Interviewer: The target is a carboxypeptidase regulatory-like domain-containing protein from Planctomycetota, possibly a single domain of it: MWPVVLCGLLLAAMSGCGQAPAGDAPDGKLVSVKGQALFLDKPIPKATVTFHPLAVADNKAKTPFAVVKEDGTFLLTTYRPEDGAPAGEYSVTVSWFKPAKGTSADDGIGEELLPAKYQRPESSGLKVTVKADSSEAVVLKLTR

The starting nanobody, numbered sequentially along its chain, is: EVQLVESGGGLVQAGGSLRLSCVASGITISRQVLAWYRQPPGNERDWVATIHLDITNYADSVKGRFTVSRDNAKNTLYLQMNSLEPEDTATYYCWDPEYSIWGQGTLVTVSS

Structure prediction before any mutation:
Amino acid sequence: MWPVVLCGLLLAAMSGCGQAPAGDAPDGKLVSVKGQALFLDKPIPKATVTFHPLAVADNKAKTPFAVVKEDGTFLLTTYRPEDGAPAGEYSVTVSWFKPAKGTSADDGIGEELLPAKYQRPESSGLKVTVKADSSEAVVLKLTR
Amino acid sequence: EVQLVESGGGLVQAGGSLRLSCVASGITISRQVLAWYRQPPGNERDWVATIHLDITNYADSVKGRFTVSRDNAKNTLYLQMNSLEPEDTATYYCWDPEYSIWGQGTLVTVSS
């Protein structure tokens, strides 16, 4: 009786445990990306973070994204929930939109709470490298 | 309470089309990250498509055939499925990662 062999094999593949099979992950290896987003040293919950690849020559590149949690942390999604991002260089944009009071957010009427520079890859000043063998936590400290 | 309700599933012949709907309540979808997933019979859920603002991503198996979109006025996410194949047979779910919620699902059966 040796169930230990199955545990050893699962340890090597446990990054995909409980998620879609590799057959529906069309890109190469993804790296888990954890981060924190702050504006003036405070968490920005419900903000959206988007990683724009710098070395993209066509429209096939993916743009990993995340929604910032209540504690200011986020986990990137490329295909499946929180599956990470391809290794590479990224320009990061952040949007923290507050819908206008008394309107449906469907209308798109409201206020962007962050400086405009953070919504465009060319002006955000936020650059992140995702390393192929592991990724350190990403800290996005936004200012005026 | 936040809820997502899918509809529009059914039986269709290979090569056919369907449009799925996901109606949201308790949240406004215009700026949410939303995704479609599908669960083939006896298998795990697989990612299909994601939409956030103007950014859309598709699984390679559906790219060029499926289109995700939303109608902000109706607070509804859509999945237009064209050129359906038997391998597209699954229960389709919409998902919001912020709230970690799934809809109840809508069954799509593609007959050969």

Designer: Every structure and binding effect here is a computational prediction, not a measurement.

Interviewer: The first design is Val33→Thr in the binder's CDR1, where valine packs against the target's Phe65 and Val67. What happens?

Designer: The modelled interaction gets weaker, and no reliable pose emerges. Threonine has valine's shape, but its hydroxyl probably suits this hydrophobic patch poorly. The starting sequence remains the template, the best design so far, on which each new one is built.

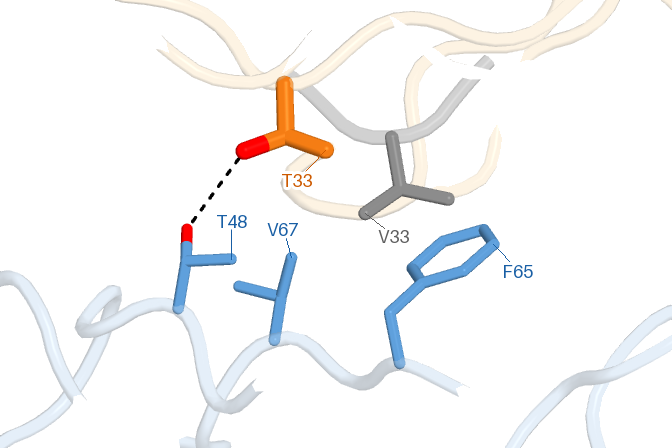
Val33→Thr beside the target's Thr48, Phe65 and Val67, with the old side chain gray, the new one orange and target residues blue. Dashes in these pictures mark polar contacts in a single prediction; some don't hold up in repeat predictions, and the text doesn't count them.

Interviewer: Next is Thr28→Asn + Thr50→Ile. Thr28, in CDR1, touches the target's Ala105, and Thr50, in CDR2, touches its Phe65.

Designer: The pair underperforms in silico and is dropped. The binder's placement is uncertain, and neither mutation can be blamed separately.

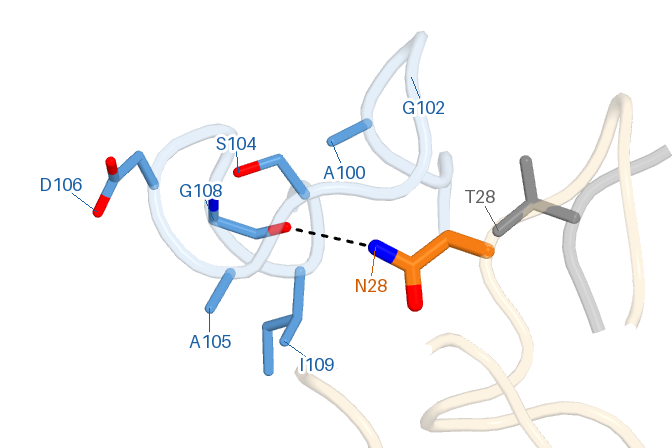
Thr28→Asn near the target's Ala105, Asp106 and Gly108.

Interviewer: What about Ser30→Gly, in CDR1? The serine rests on the target's Asp106.

Designer: The prediction is about level, so serine stays. The pose shifts, leaving glycine just brushing the target's Ile109. The binder's Arg31 picks up Ile109 and its Asn57 hydrogen-bonds to the target's Thr63, while Val33 loses the target's Val67. These changes may cancel.

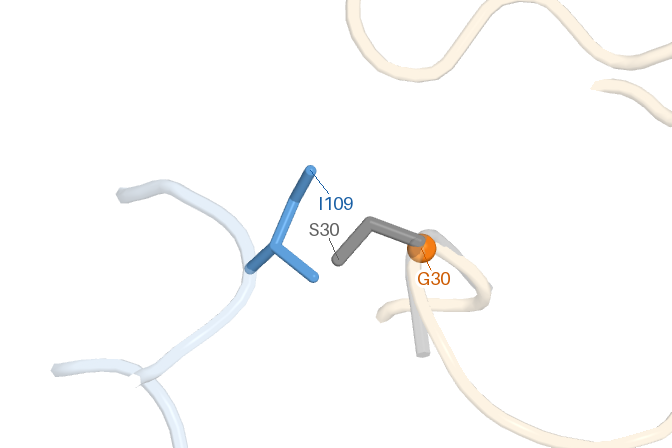
Ser30→Gly by the target's Ile109, with the old binder laid onto the new pose.

Interviewer: And Asn57→Leu? This CDR2 asparagine only grazes the target's Lys62 and Thr63.

Designer: The modelled interface deteriorates sharply, with no dependable pose. Leucine cannot hydrogen-bond through its side chain, which may matter beside this polar loop.

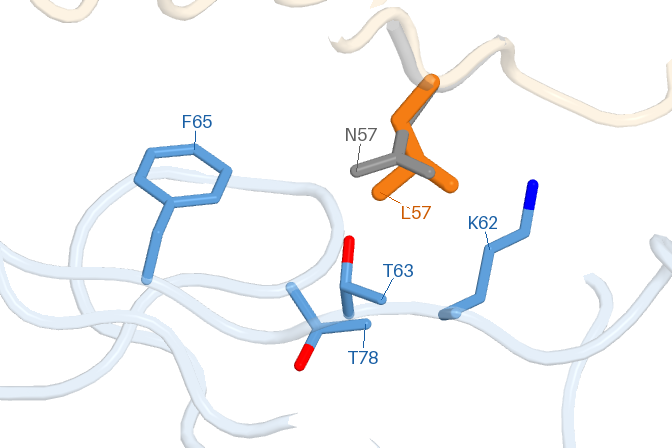
Asn57→Leu near the target's Lys62 and Thr63, with the variant laid onto the earlier design's pose.

Interviewer: Val33→Asp returns to the valine that sits on the target's Phe65 and Val67.

Designer: That is expected to hurt badly, and again the binder cannot be placed with confidence. Burying a charge against hydrophobic residues probably costs even more than burying threonine's hydroxyl.

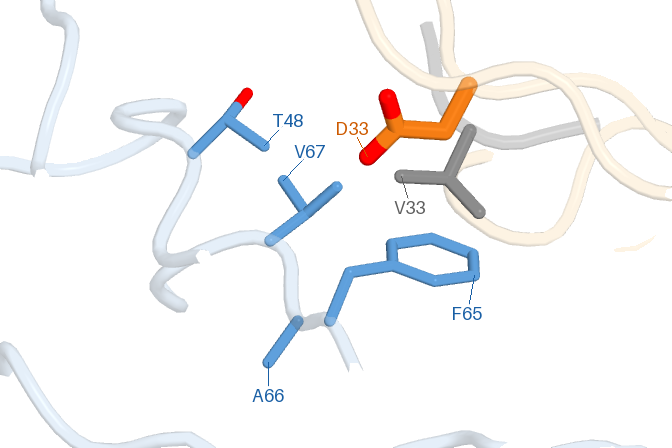
Val33→Asp beside the target's Thr48, Phe65 and Val67.

Interviewer: How does Arg31→Trp fare? This CDR1 arginine hydrogen-bonds to the target's Ser95 and lies against its Phe97.

Designer: The modelled interaction gets much weaker, leaving no trustworthy pose. Tryptophan's rigid double ring may be too bulky here. The template is still the starting sequence.

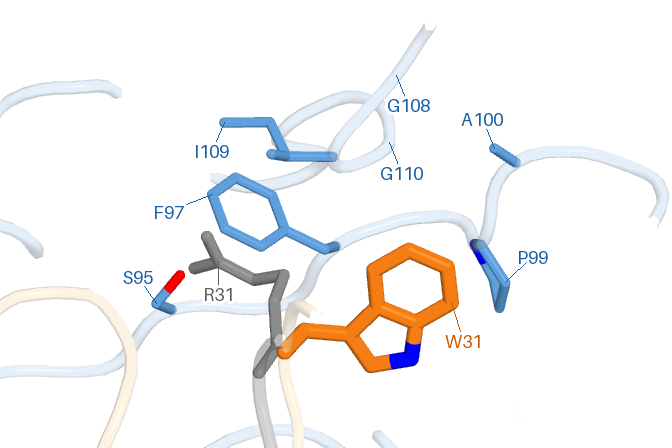
Arg31→Trp near the target's Ser95, Phe97 and Gly110.

Interviewer: Then comes Ile55→Thr in CDR2, where isoleucine makes glancing contact with the target's Thr50.

Designer: The modelled interface improves, and this becomes the template. The new threonine has no lasting target contact, but the pose shifts. The binder's Glu44 forms a salt bridge with the target's Arg80, Asn57 packs against the target's Lys62, and Thr28 meets its Gly108, although Val33 leaves its Val67. The benefit seems indirect, perhaps from a smaller, polar residue letting the binder settle differently.

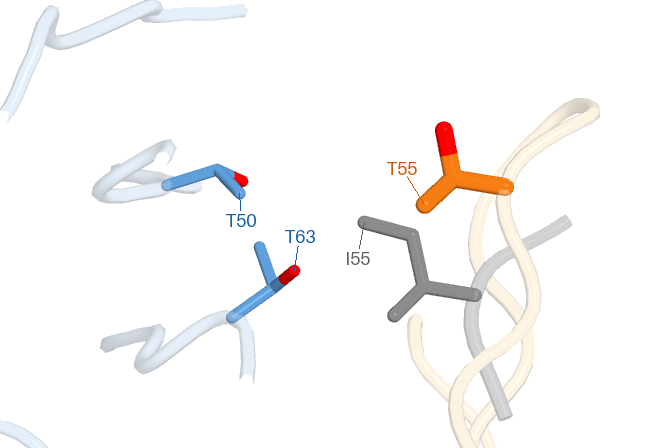
Ile55→Thr near the target's Thr50 and Thr63.

Interviewer: What does Tyr58→Asn do? This CDR2 residue hydrogen-bonds through its backbone to the target's Lys62.

Designer: It underperforms the template in silico. The backbone bond survives, so the contacts don't explain the loss. The ring may help support the binder's own structure.

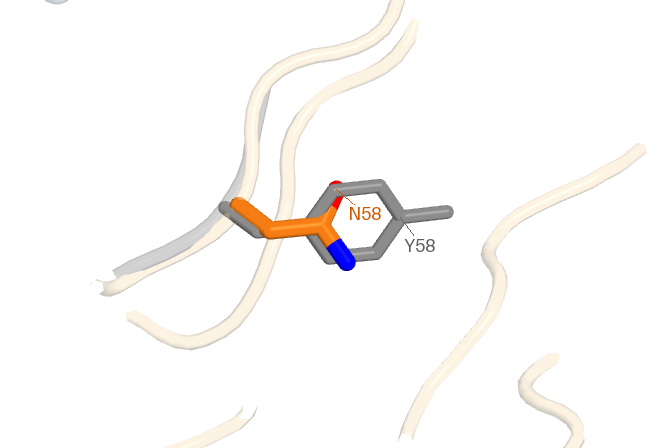
Tyr58→Asn, with no target residue close enough to be drawn.

Interviewer: Now Trp95→Phe, in CDR3. The tryptophan packs against the target's Pro81.

Designer: The modelled interaction weakens greatly, and no convincing pose is found. Being aromatic is apparently not enough: the smaller ring probably cannot fill the same space.

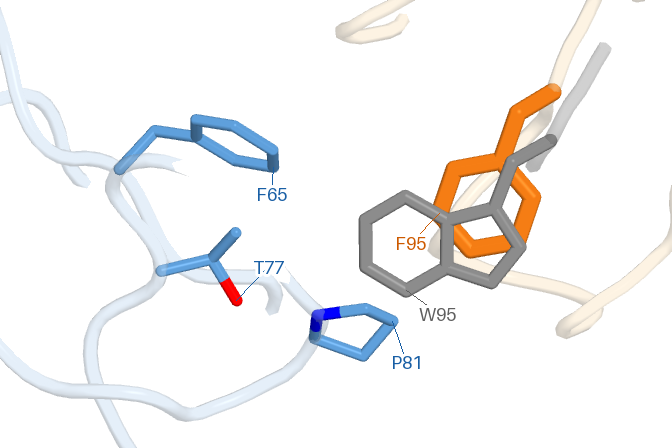
Trp95→Phe among the target's Phe65, Thr77 and Pro81.

Interviewer: Take Thr50→Ser + Pro97→Ile. The binder's Thr50 now only skims the target's Phe65, while Pro97, in CDR3, lies on Phe65 and Val67.

Designer: Together they are expected to hurt. Serine packs against Phe65, and isoleucine keeps proline's partners and adds the target's Ala66. Elsewhere, the binder's Ser30 reaches the target's Ile109 and His52 hydrogen-bonds to its Thr48, while Thr28 loses its Gly108. Giving up proline's rigidity could be the cost, but the two effects cannot be separated.

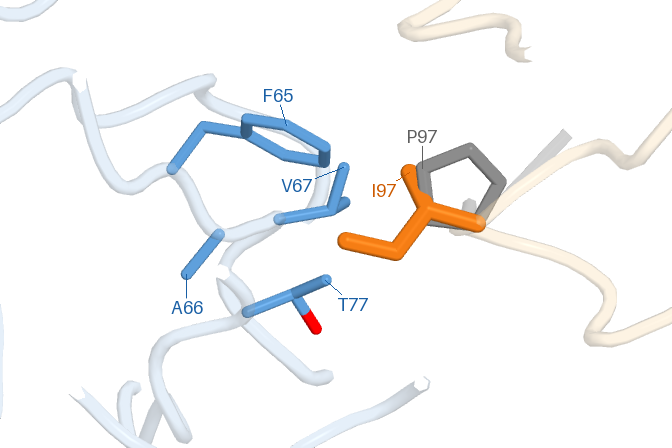
Pro97→Ile beside the target's Phe65, Ala66 and Val67.

Interviewer: And Thr50→Ile alone, from that same light contact with the target's Phe65?

Designer: The modelled interface deteriorates severely. Isoleucine does pack against Phe65, but the pose moves, and the binder's Asn57 and Tyr58 lose their hold on the target's Lys62 and Thr63. New hydrogen bonds, from Arg45's backbone to the target's Arg80 and from His52 to the target's Thr50, don't compensate. The larger side chain may push CDR2 off that loop.

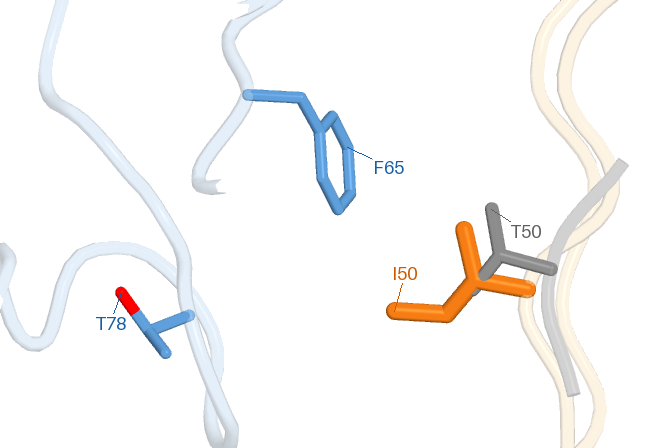
Thr50→Ile near the target's Phe65 and Thr78.

Interviewer: Leu53→Phe changes a CDR2 residue that has no consistent target contact.

Designer: It underperforms by a wide margin in silico. The ring reaches the target's Phe97, and the binder's Asn57 trades its hydrogen bond to the backbone of the target's Thr63 for one to the side chain. That hardly explains so large a drop, though crowding is possible. The template still carries only Ile55→Thr.

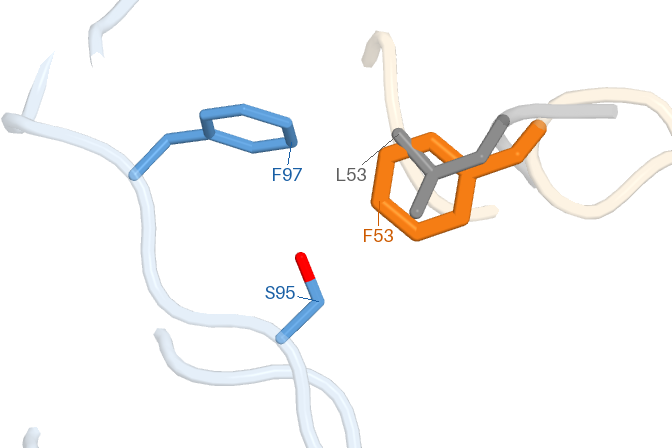
Leu53→Phe beside the target's Ser95 and Phe97.

Interviewer: What of Glu98→Thr, in CDR3? The glutamate packs against the target's Lys46 and Val67.

Designer: The modelled interaction gets stronger, and the mutation joins the template. Threonine touches the same residues, so the contacts give no clear reason. Glutamate makes no salt bridge with Lys46, and a compact, neutral side chain may sit more comfortably beside Val67.

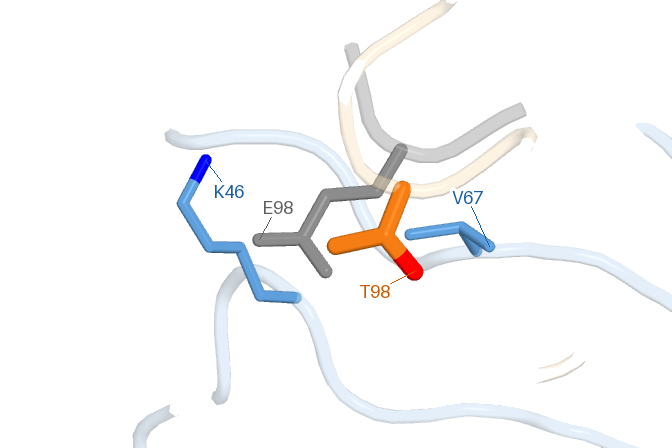
Glu98→Thr beside the target's Lys46 and Val67.

Interviewer: Next, Arg31→His + His52→Asn. Arg31 now hydrogen-bonds to the target's Ser95 and Gly110 backbone, packs against Phe97 and Gly110, and forms a salt bridge with Glu112. His52, in CDR2, leans on the target's Thr48.

Designer: This pair outperforms the template in silico, and both are carried forward. His31 keeps the packing but drops arginine's polar bonds, while Asn52 hydrogen-bonds to the target's Thr50. The binder's Leu53 gains the target's Phe97, and Tyr37 its Pro81. Asn57 loses a bond to the backbone of the target's Ala61, but a like-charge approach between the binder's Asp60 and the target's Asp27 also disappears. Smaller side chains may allow a closer fit, though neither mutation can take the credit alone.

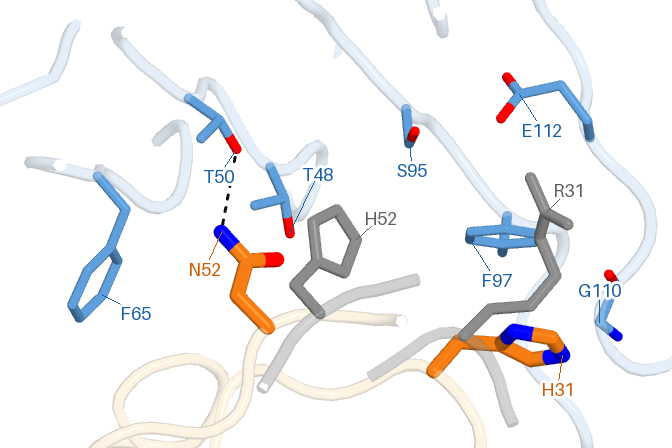
Arg31→His + His52→Asn with the target's Thr48, Thr50, Phe97 and Gly110.

Interviewer: How about Asn57→Asp? The asparagine now packs against the target's Lys62 and hydrogen-bonds to its Thr63 backbone.

Designer: The modelled interaction is essentially unchanged, so asparagine stays. Aspartate preserves both contacts. Considering leucine's result, a small hydrogen-bonding side chain seems to matter more than charge.

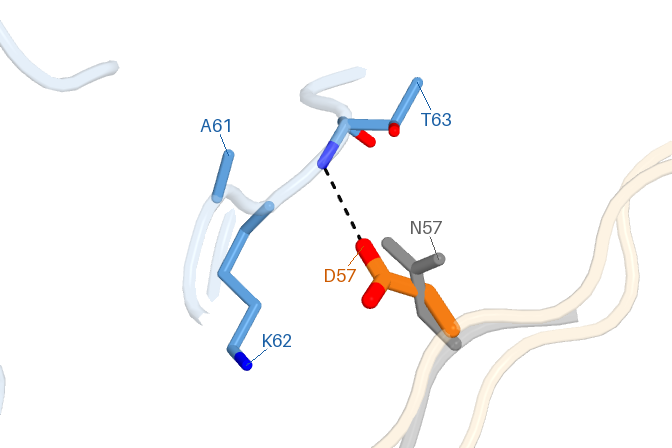
Asn57→Asp beside the target's Ala61, Lys62 and Thr63.

Interviewer: And Val33→Pro, with valine now against the target's Thr48 and Phe65?

Designer: It performs about equally in silico and isn't adopted. Proline keeps those contacts and adds the target's Val67, while the binder's Leu53 loses the target's Phe97. Unlike threonine and aspartate, proline is nonpolar, which probably explains why it is tolerated.

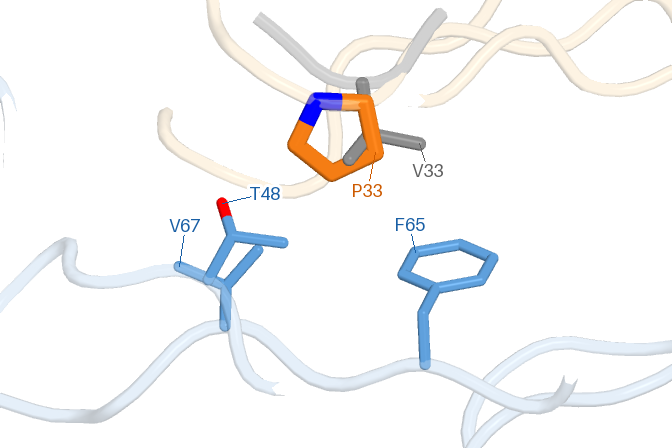
Val33→Pro beside the target's Thr48, Phe65 and Val67.

Interviewer: Which design comes out best overall?

Designer: The one carrying Arg31→His + His52→Asn + Ile55→Thr + Glu98→Thr. It far outperforms the start in silico, with a confidently predicted interface: EVQLVESGGGLVQAGGSLRLSCVASGITISHQVLAWYRQPPGNERDWVATINLDTTNYADSVKGRFTVSRDNAKNTLYLQMNSLEPEDTATYYCWDPTYSIWGQGTLVTVSS

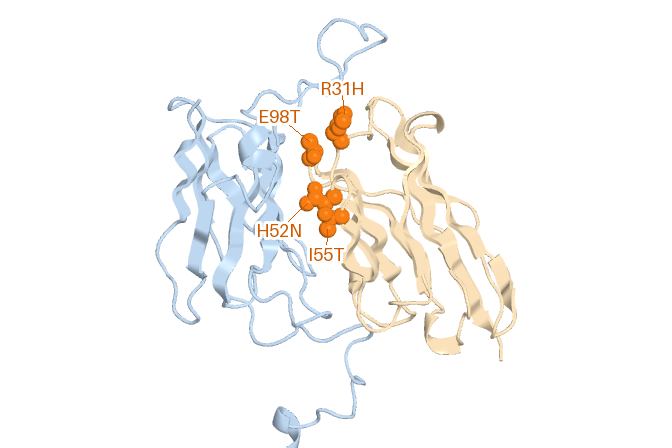
The final complex, with the target pale blue, the binder pale orange and side chains that differ from the start as orange spheres.

Interviewer: So what does this target want from a binder?

Designer: The predictions favor nonpolar cover for the target's strand residues Phe65 and Val67, supplied by valine or proline at binder position 33 along with Pro97. Trp95 bridges the target's Phe65, Thr77 and Pro81, and neutral Thr98 suits its Lys46 and Val67.

Around that core, they favor asparagine or aspartate at 57, plus Tyr58, against the target's Lys62–Thr63 loop, and threonine at both 50 and 55. His31 on the target's Phe97 and Asn52 on its Thr50 are supported as a pair. The framework contributes too, though its contacts are not probed by mutation: Tyr37 and Trp47 pack against the target's Tyr79, while Glu44 and Asp46 pair with its Arg80.

The predictions argue against polar residues at binder position 33, a smaller ring at 95, leucine at 57, and large hydrophobic replacements at 31, 50 or 53, even when these add a contact.